Student: The binder covers a largely helical surface of bacterial universal stress protein A, rich in aromatic and other nonpolar side chains.

The target's sequence is: MITIMPETEDNVLAVKATEMLTSEDYEAVFIPQLKQMIAQFGKIRVLFYLDKNFTGWELGAAWDDAVFGLQHRHDFEKVAVVGDQQWVAWATKVGSYFMDGQGATYKLSEFQDAVDWIKQ

The starting minibinder's sequence is: QNYYENLSDEELEEMAEAFIKILEETIEEAEEARKKGPSKDIENFLNFLYAFLKERKESLKEVRARQ

Modelled complex:
């Protein structure tokens, strides 16, 4: 499940991921929001907050994310991933293969540092 | 500059091949980490990666068979 976080403002989209990220979450919530913000601001930034109960992606959602990133690779300035899972750095590396922007990873305890960085 | 908006089926196939290689490399790293001790977190991630890799290989095989 994806929910929009209150740290969202201007060209920064902050989302919280809980449980499993499904294709429906991507198609109905995340992608429409990204397209709207890209149209309004041109270049955008995304913060992903991975909750402690976040378990991963549906395979279709993971591929949709990779394809969307490739199609819009120049539209992303910064991506931050906040999470305590041991695989966060690997997932960030894989996900960033298709995009040109800067990526960074943070622990949950470093959430404010991630917010500060994404808004710089 | 505009490659990402005008990707051909051939370019998408090449990127899928590159993505398969990245998945395989990531699996190798995660398997090495698993050897260092039990981790439910790493185990779940590996299960995801193996399933993802299988699906990507099957999809690529189907695309190639159409040509």

How is each substitution assessed?

Tutor: It is made on the best design so far and compared with it. The structures, and whether binding rises, falls or holds, are computed rather than measured.

Student: Is the first trial, tyrosine 4 to isoleucine, isoleucine 22 to tyrosine and arginine 56 to tyrosine, a gain or a loss for binding?

Tutor: A large predicted loss. Beforehand, binder Tyr4 touches target His72, Ile22 lies against target Val94 and Tyr97, and Arg56 meets target Trp63. The variant cannot be placed reliably, so no single substitution can be blamed.

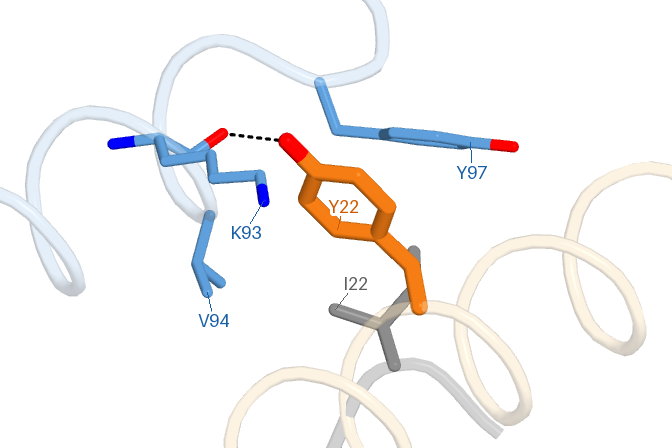
Isoleucine 22 to tyrosine near target Lys93, Val94 and Tyr97, with the old side chain gray, the new one orange and target residues blue. In every panel, a dashed line is a polar contact in that particular model; the text goes by what most predictions agree on, which may be fewer bonds.

Student: What happens to binding with phenylalanine 19 to valine?

Tutor: It is predicted to stay roughly unchanged, so the starting design stands. In the binder's first helix, Phe19 reaches target Trp63, Val94 and Phe98, while the smaller valine keeps only Trp63. New contacts from binder Tyr3 may compensate.

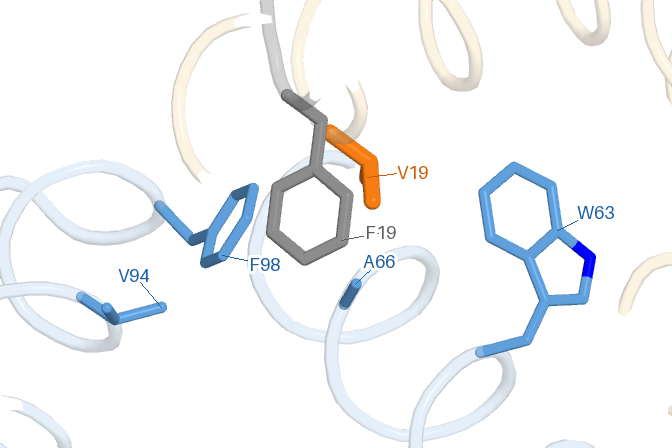
Phenylalanine 19 to valine, with target Trp63, Ala66, Val94 and Phe98.

Student: Is weaker binding predicted for phenylalanine 52 to tryptophan?

Tutor: Yes, weaker binding is predicted. Phe52, in the binder's second helix, rests against target Leu59, Ala62 and Trp63. Tryptophan loses the Trp63 contact despite being larger, which suggests that its shape fits less well.

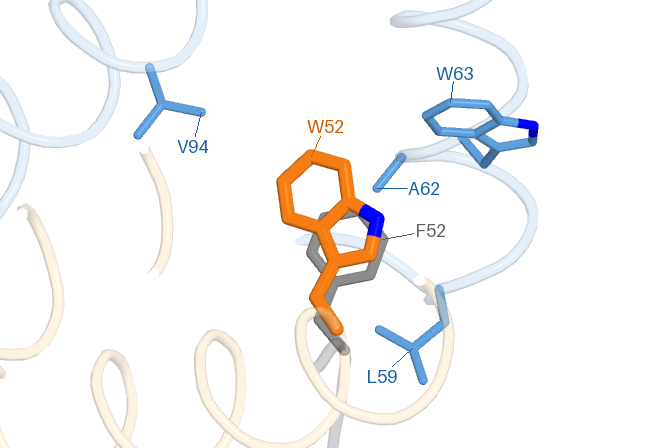
Phenylalanine 52 to tryptophan, with target Leu59, Ala62, Trp63 and Val94.

Student: Any binding penalty from aspartate 41 to alanine?

Tutor: Yes, a large predicted penalty. Asp41, early in the binder's second helix, touches target Gln85 and hydrogen-bonds to Trp87 and the backbone of Gln86. Alanine's side chain cannot accept hydrogen bonds, which may be why no dependable binding arrangement emerges.

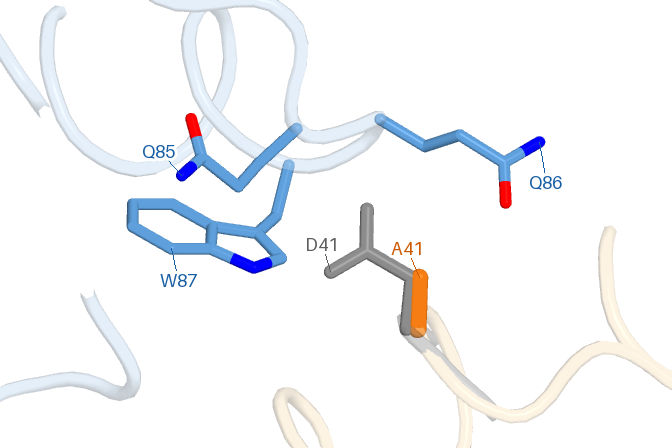
Aspartate 41 to alanine, laid onto the earlier design's pose beside target Gln85, Gln86 and Trp87.

Student: Is the binder predicted to lose affinity with arginine 56 to alanine?

Tutor: No, predicted affinity is preserved, though the substitution is not kept. Either residue at this second-helix position touches target Trp63, so the charge seems dispensable. Elsewhere, contacts with target Leu59 are lost while others form, including binder Ala16 with target Trp63.

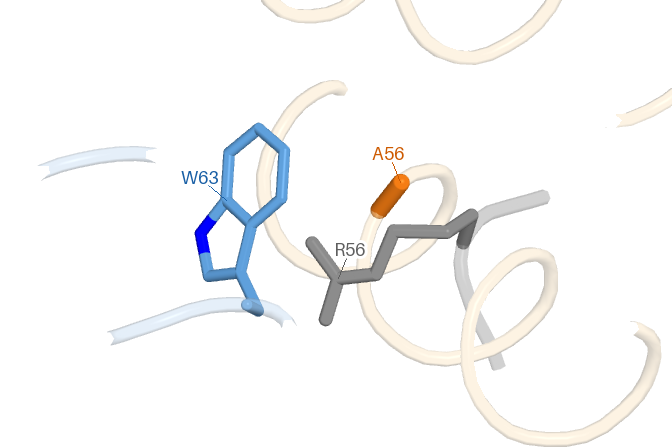
Arginine 56 to alanine, beside target Trp63.

Student: Is it true that serine 39 to aspartate makes predicted binding poorer?

Tutor: No, computed binding is comparable, and serine stays. From the loop between the binder's helices, both residues hydrogen-bond to target Gln86, so adding a charge appears to offer nothing extra.

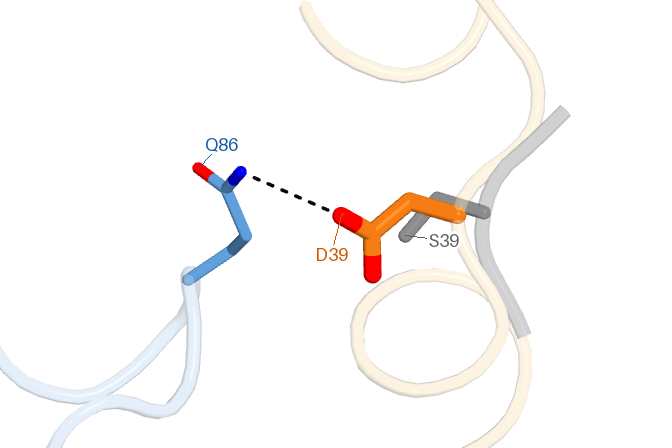
Serine 39 to aspartate, beside target Gln86.

Student: Is threonine 26 to valine a gain or a loss?

Tutor: A predicted gain, and this becomes the best design so far. Both residues sit in the first helix against target Trp90 and Val94. Valine has a methyl where threonine has a hydroxyl, which probably suits those nonpolar neighbours. Binder Glu25 also gains a salt bridge to target Lys93, and binder Tyr4 a hydrogen bond to target Asp64.

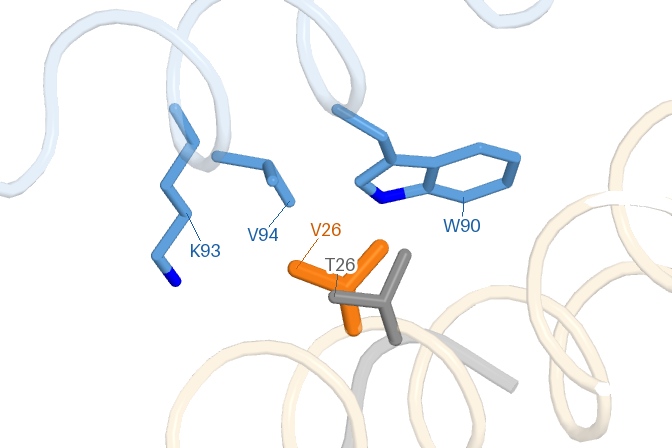
Threonine 26 to valine, with target Trp90, Lys93 and Val94.

Student: What happens if we go with phenylalanine 19 to glutamate?

Tutor: Predicted binding gets much weaker. Binder Phe19 now lies among target Trp63, Ala66, Val94 and Phe98. With glutamate the binder shifts, and the side chain keeps only Phe98 of these while forming a salt bridge to target Arg73. Since valine is tolerated in the earlier trial, the likely trouble is placing a charge in a nonpolar patch.

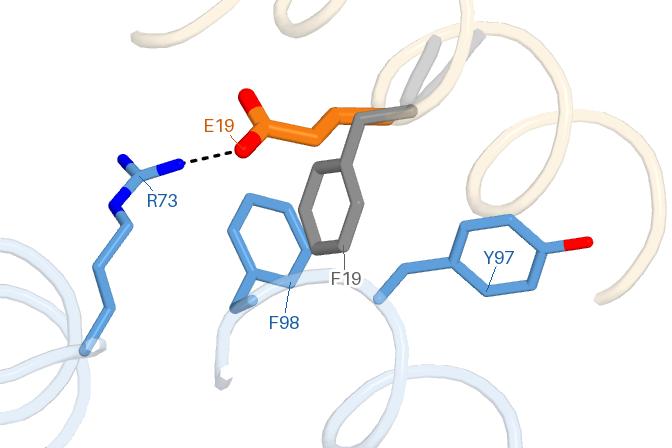
Phenylalanine 19 to glutamate, with the old binder laid onto the new pose near target Arg73, Tyr97 and Phe98.

Student: Is weaker binding expected from tyrosine 4 to phenylalanine, aspartate 41 to glutamate and phenylalanine 52 to tryptophan together?

Tutor: Yes, weaker binding is expected. Binder Phe4 gives up the hydrogen bond to target Asp64 and lies against Trp63, Val67 and Leu70. Binder Glu41 keeps the bond to target Gln86's backbone but loses the one to Trp87. Binder Trp52 adds contact with target Val94. That tryptophan is a suspect, given its showing alone, but this trial cannot separate the substitutions.

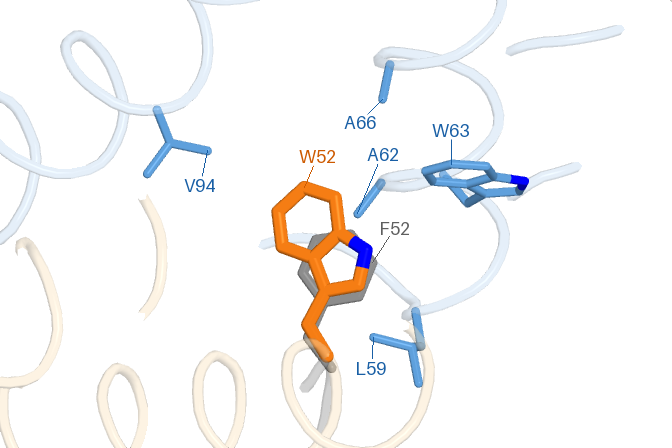
Phenylalanine 52 to tryptophan, with target Leu59, Ala62, Trp63, Ala66 and Val94.

Student: Any penalty from phenylalanine 19 to isoleucine, alanine 33 to phenylalanine and phenylalanine 48 to methionine?

Tutor: Yes, a heavy one is predicted. Beforehand, binder Phe19 occupies its nonpolar patch, Ala33 touches target Trp90, and Phe48 in the second helix covers target Trp57 and Leu59. Removing rings and adding bulk elsewhere could spoil the fit, but the variant's placement is too uncertain to tell.

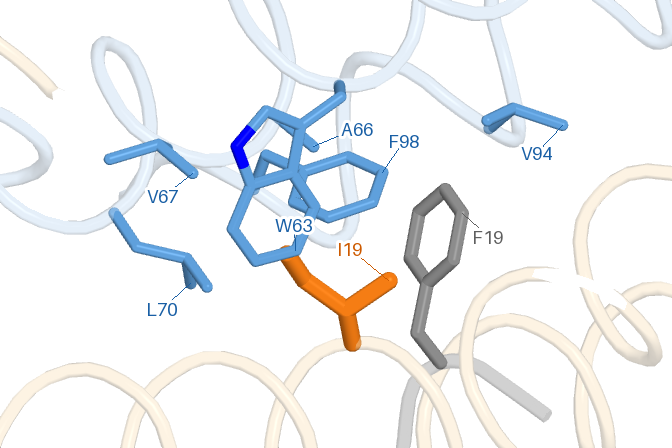
Phenylalanine 19 to isoleucine, with target Trp63, Ala66, Val94 and Phe98.

Student: Is computed affinity lost with tyrosine 4 to phenylalanine, alanine 33 to leucine and alanine 51 to serine?

Tutor: Yes, predicted affinity falls sharply. Binder Tyr4 ordinarily bonds to target Asp64, Ala33 meets target Trp90, and Ala51 in the second helix only grazes target Leu59. No trustworthy complex emerges to explain the fall. This trial and the previous one both enlarge Ala33, so crowding at Trp90 is possible, though unproven.

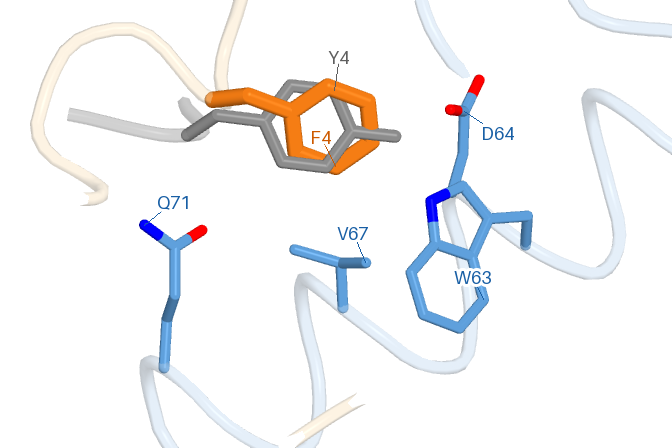
Tyrosine 4 to phenylalanine, with target Trp63, Asp64, Val67 and Gln71.

Student: Is predicted binding poorer with methionine 15 to phenylalanine, alanine 30 to valine and aspartate 41 to glutamate?

Tutor: No, it is modelled as stronger, and all three enter the best design so far. In the binder's first helix, Phe15 meets the same target residues as methionine: Trp63, Ala66, Val67, Leu70 and Phe98. Binder Val30, like alanine, touches target Trp90. Binder Glu41 keeps the backbone bond to target Gln86 and rests against Trp87 instead of bonding to it. Fuller nonpolar packing may explain the gain, but no substitution earns the credit alone.

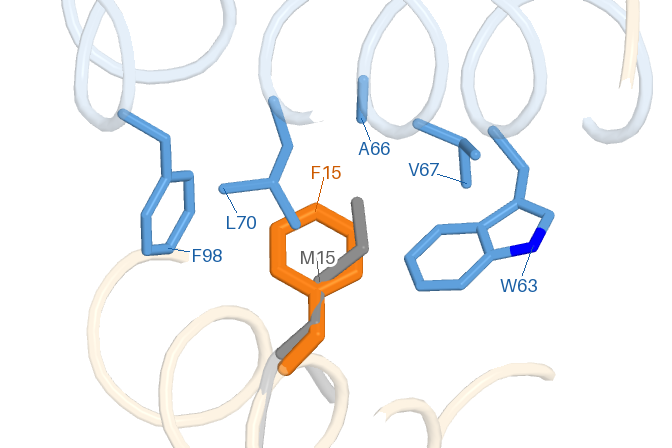
Methionine 15 to phenylalanine, with target Trp63, Ala66, Val67, Leu70 and Phe98.

Student: Is tyrosine 3 to leucine a gain or a loss?

Tutor: Neither, by the prediction, so tyrosine stays. In the binder's opening loop, Tyr3 touches target Glu27 and Ile31. Leucine trades Glu27 for target Asp64, and its backbone bonds to target Gln71, apparently an even exchange.

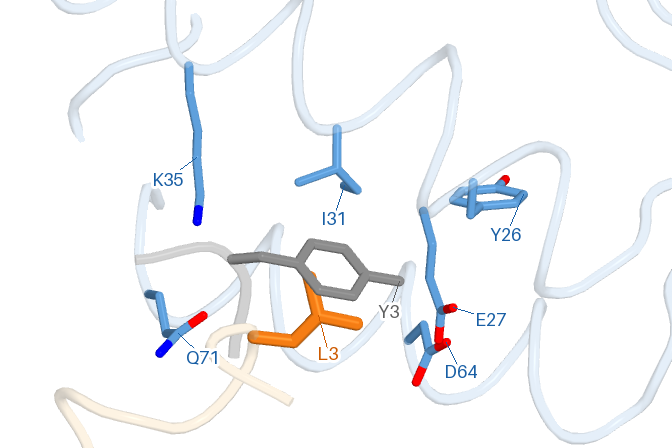
Tyrosine 3 to leucine, with target Glu27, Ile31, Asp64 and Gln71.

Student: What happens with tyrosine 4 to phenylalanine alone?

Tutor: Predicted binding hardly changes, and the substitution is left out. Without the hydroxyl, this loop residue loses its hydrogen bond to target Asp64 and merely brushes target Gln71. That bond therefore seems to contribute little.

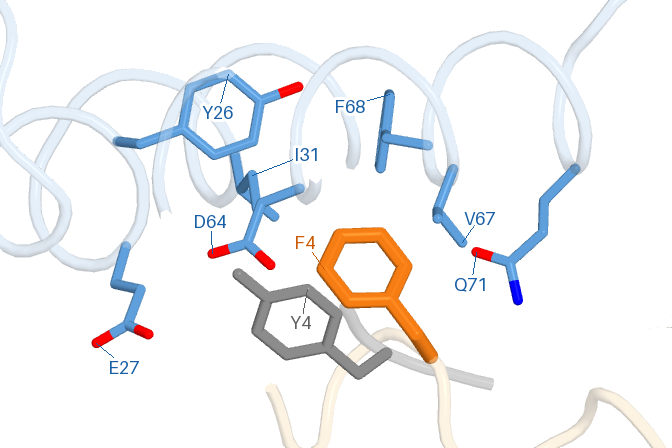
Tyrosine 4 to phenylalanine, with target Asp64, Val67, Phe68 and Gln71.

Student: Is weaker binding predicted for alanine 16 to leucine?

Tutor: No, better binding is predicted, and this becomes the best design so far. Binder Ala16, in the first helix, makes no consistent contact, whereas leucine reaches target Trp63. The longer nonpolar side chain probably covers more of that ring.

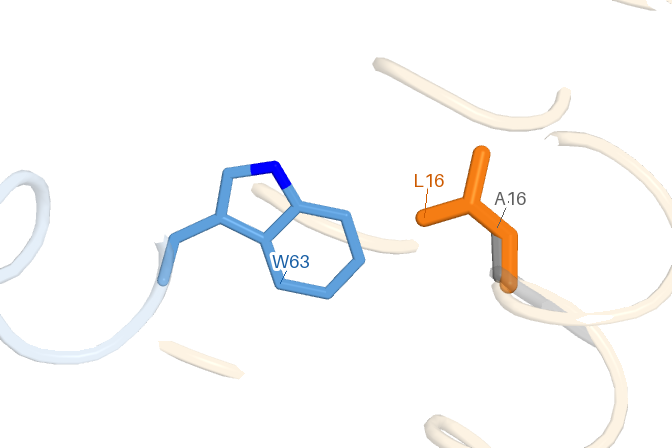
Alanine 16 to leucine, beside target Trp63.

Student: Any penalty from glutamate 41 to tryptophan?

Tutor: Yes, a severe predicted penalty. Binder Glu41 nestles against target Gln85, Gln86 and Trp87 and bonds to the Gln86 backbone, while the tryptophan variant finds no reliable placement. Small alanine and bulky tryptophan both fare badly here, which points to a need for a hydrogen-bond acceptor.

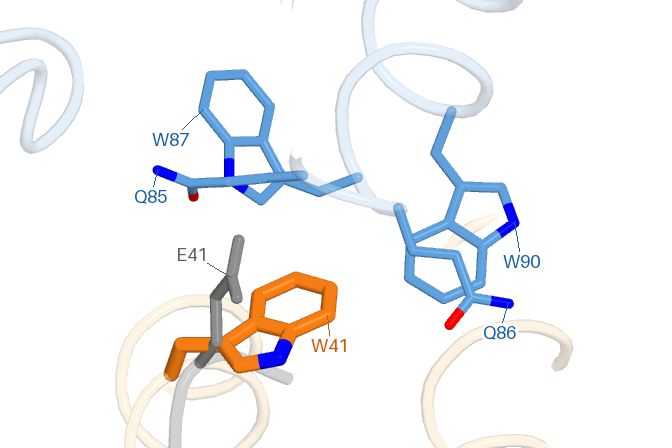
Glutamate 41 to tryptophan, with target Gln85, Gln86, Trp87 and Trp90.

Student: Does arginine 56 to alanine cost predicted affinity in the present design?

Tutor: No, computed affinity is again preserved, and arginine stays. Alanine still touches target Trp63. That ring loses contact with binder Phe15 but gains a hydrogen bond from binder Glu55, changes that may offset each other.

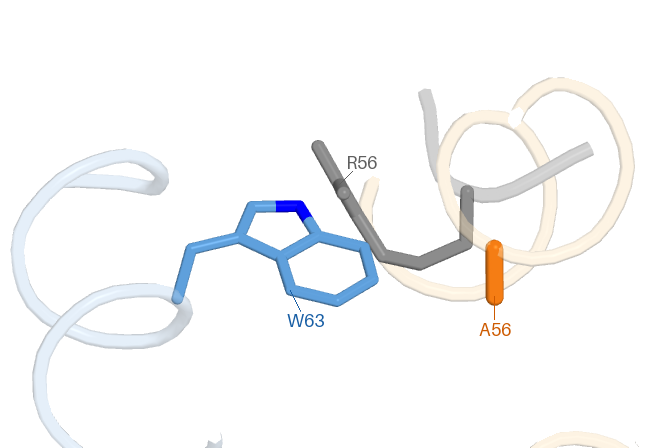
Arginine 56 to alanine, beside target Trp63.

Student: Is it true that tyrosine 4 to phenylalanine weakens modelled binding now that the binder has Leu16?

Tutor: No, predicted binding is comparable, so tyrosine remains. Here binder Tyr4 touches target Val67 and bonds through its backbone to Gln71, while phenylalanine lies against target Ile31, Asp64, Val67 and Phe68. This loop seems able to settle in several similarly useful ways.

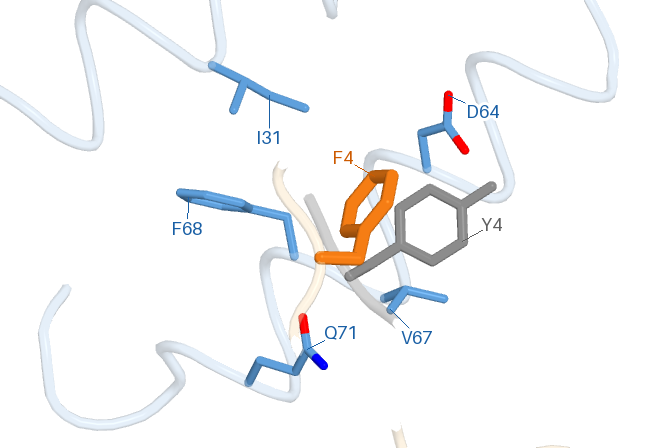
Tyrosine 4 to phenylalanine, with target Ile31, Asp64, Val67, Phe68 and Gln71.

Student: Which design is best overall?

Tutor: The one carrying threonine 26 to valine, methionine 15 to phenylalanine, alanine 30 to valine, aspartate 41 to glutamate and alanine 16 to leucine. It is predicted to bind far better than the start, with a confidently modelled interface.

Its sequence is: QNYYENLSDEELEEFLEAFIKILEEVIEEVEEARKKGPSKEIENFLNFLYAFLKERKESLKEVRARQ

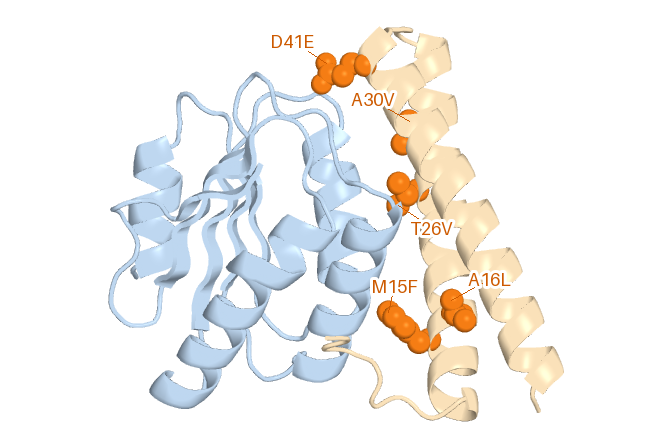
The whole final complex, with the target pale blue, the binder pale orange and the side chains that differ from the start as orange spheres.

Student: What does this target want from a binder?

Tutor: The predictions favor broad nonpolar coverage. Binder Phe15, Leu16 and Phe19 gather around target Trp63, with the phenylalanines also reaching Phe98, and binder Val26 and Val30 cover target Trp90. Of these, only Leu16 and Val26 show a benefit as single substitutions. From the second helix, binder Phe45 meets target Trp87 and Trp90, while binder Phe48 and Phe52 cover target Leu59 and Ala62.

They also favor aspartate or glutamate at binder position 41, bonding to the backbone of target Gln86. Binder Glu25 and Glu29 pair with target Lys93, though no trial tests them. Binder positions 3, 4, 39 and 56 tolerate the single substitutions tried.

On the binder, the predictions argue against removing the carboxylate at 41, putting glutamate at 19 or enlarging 52 to tryptophan. Bulk at 33 also deserves caution, although that evidence comes only from combined substitutions.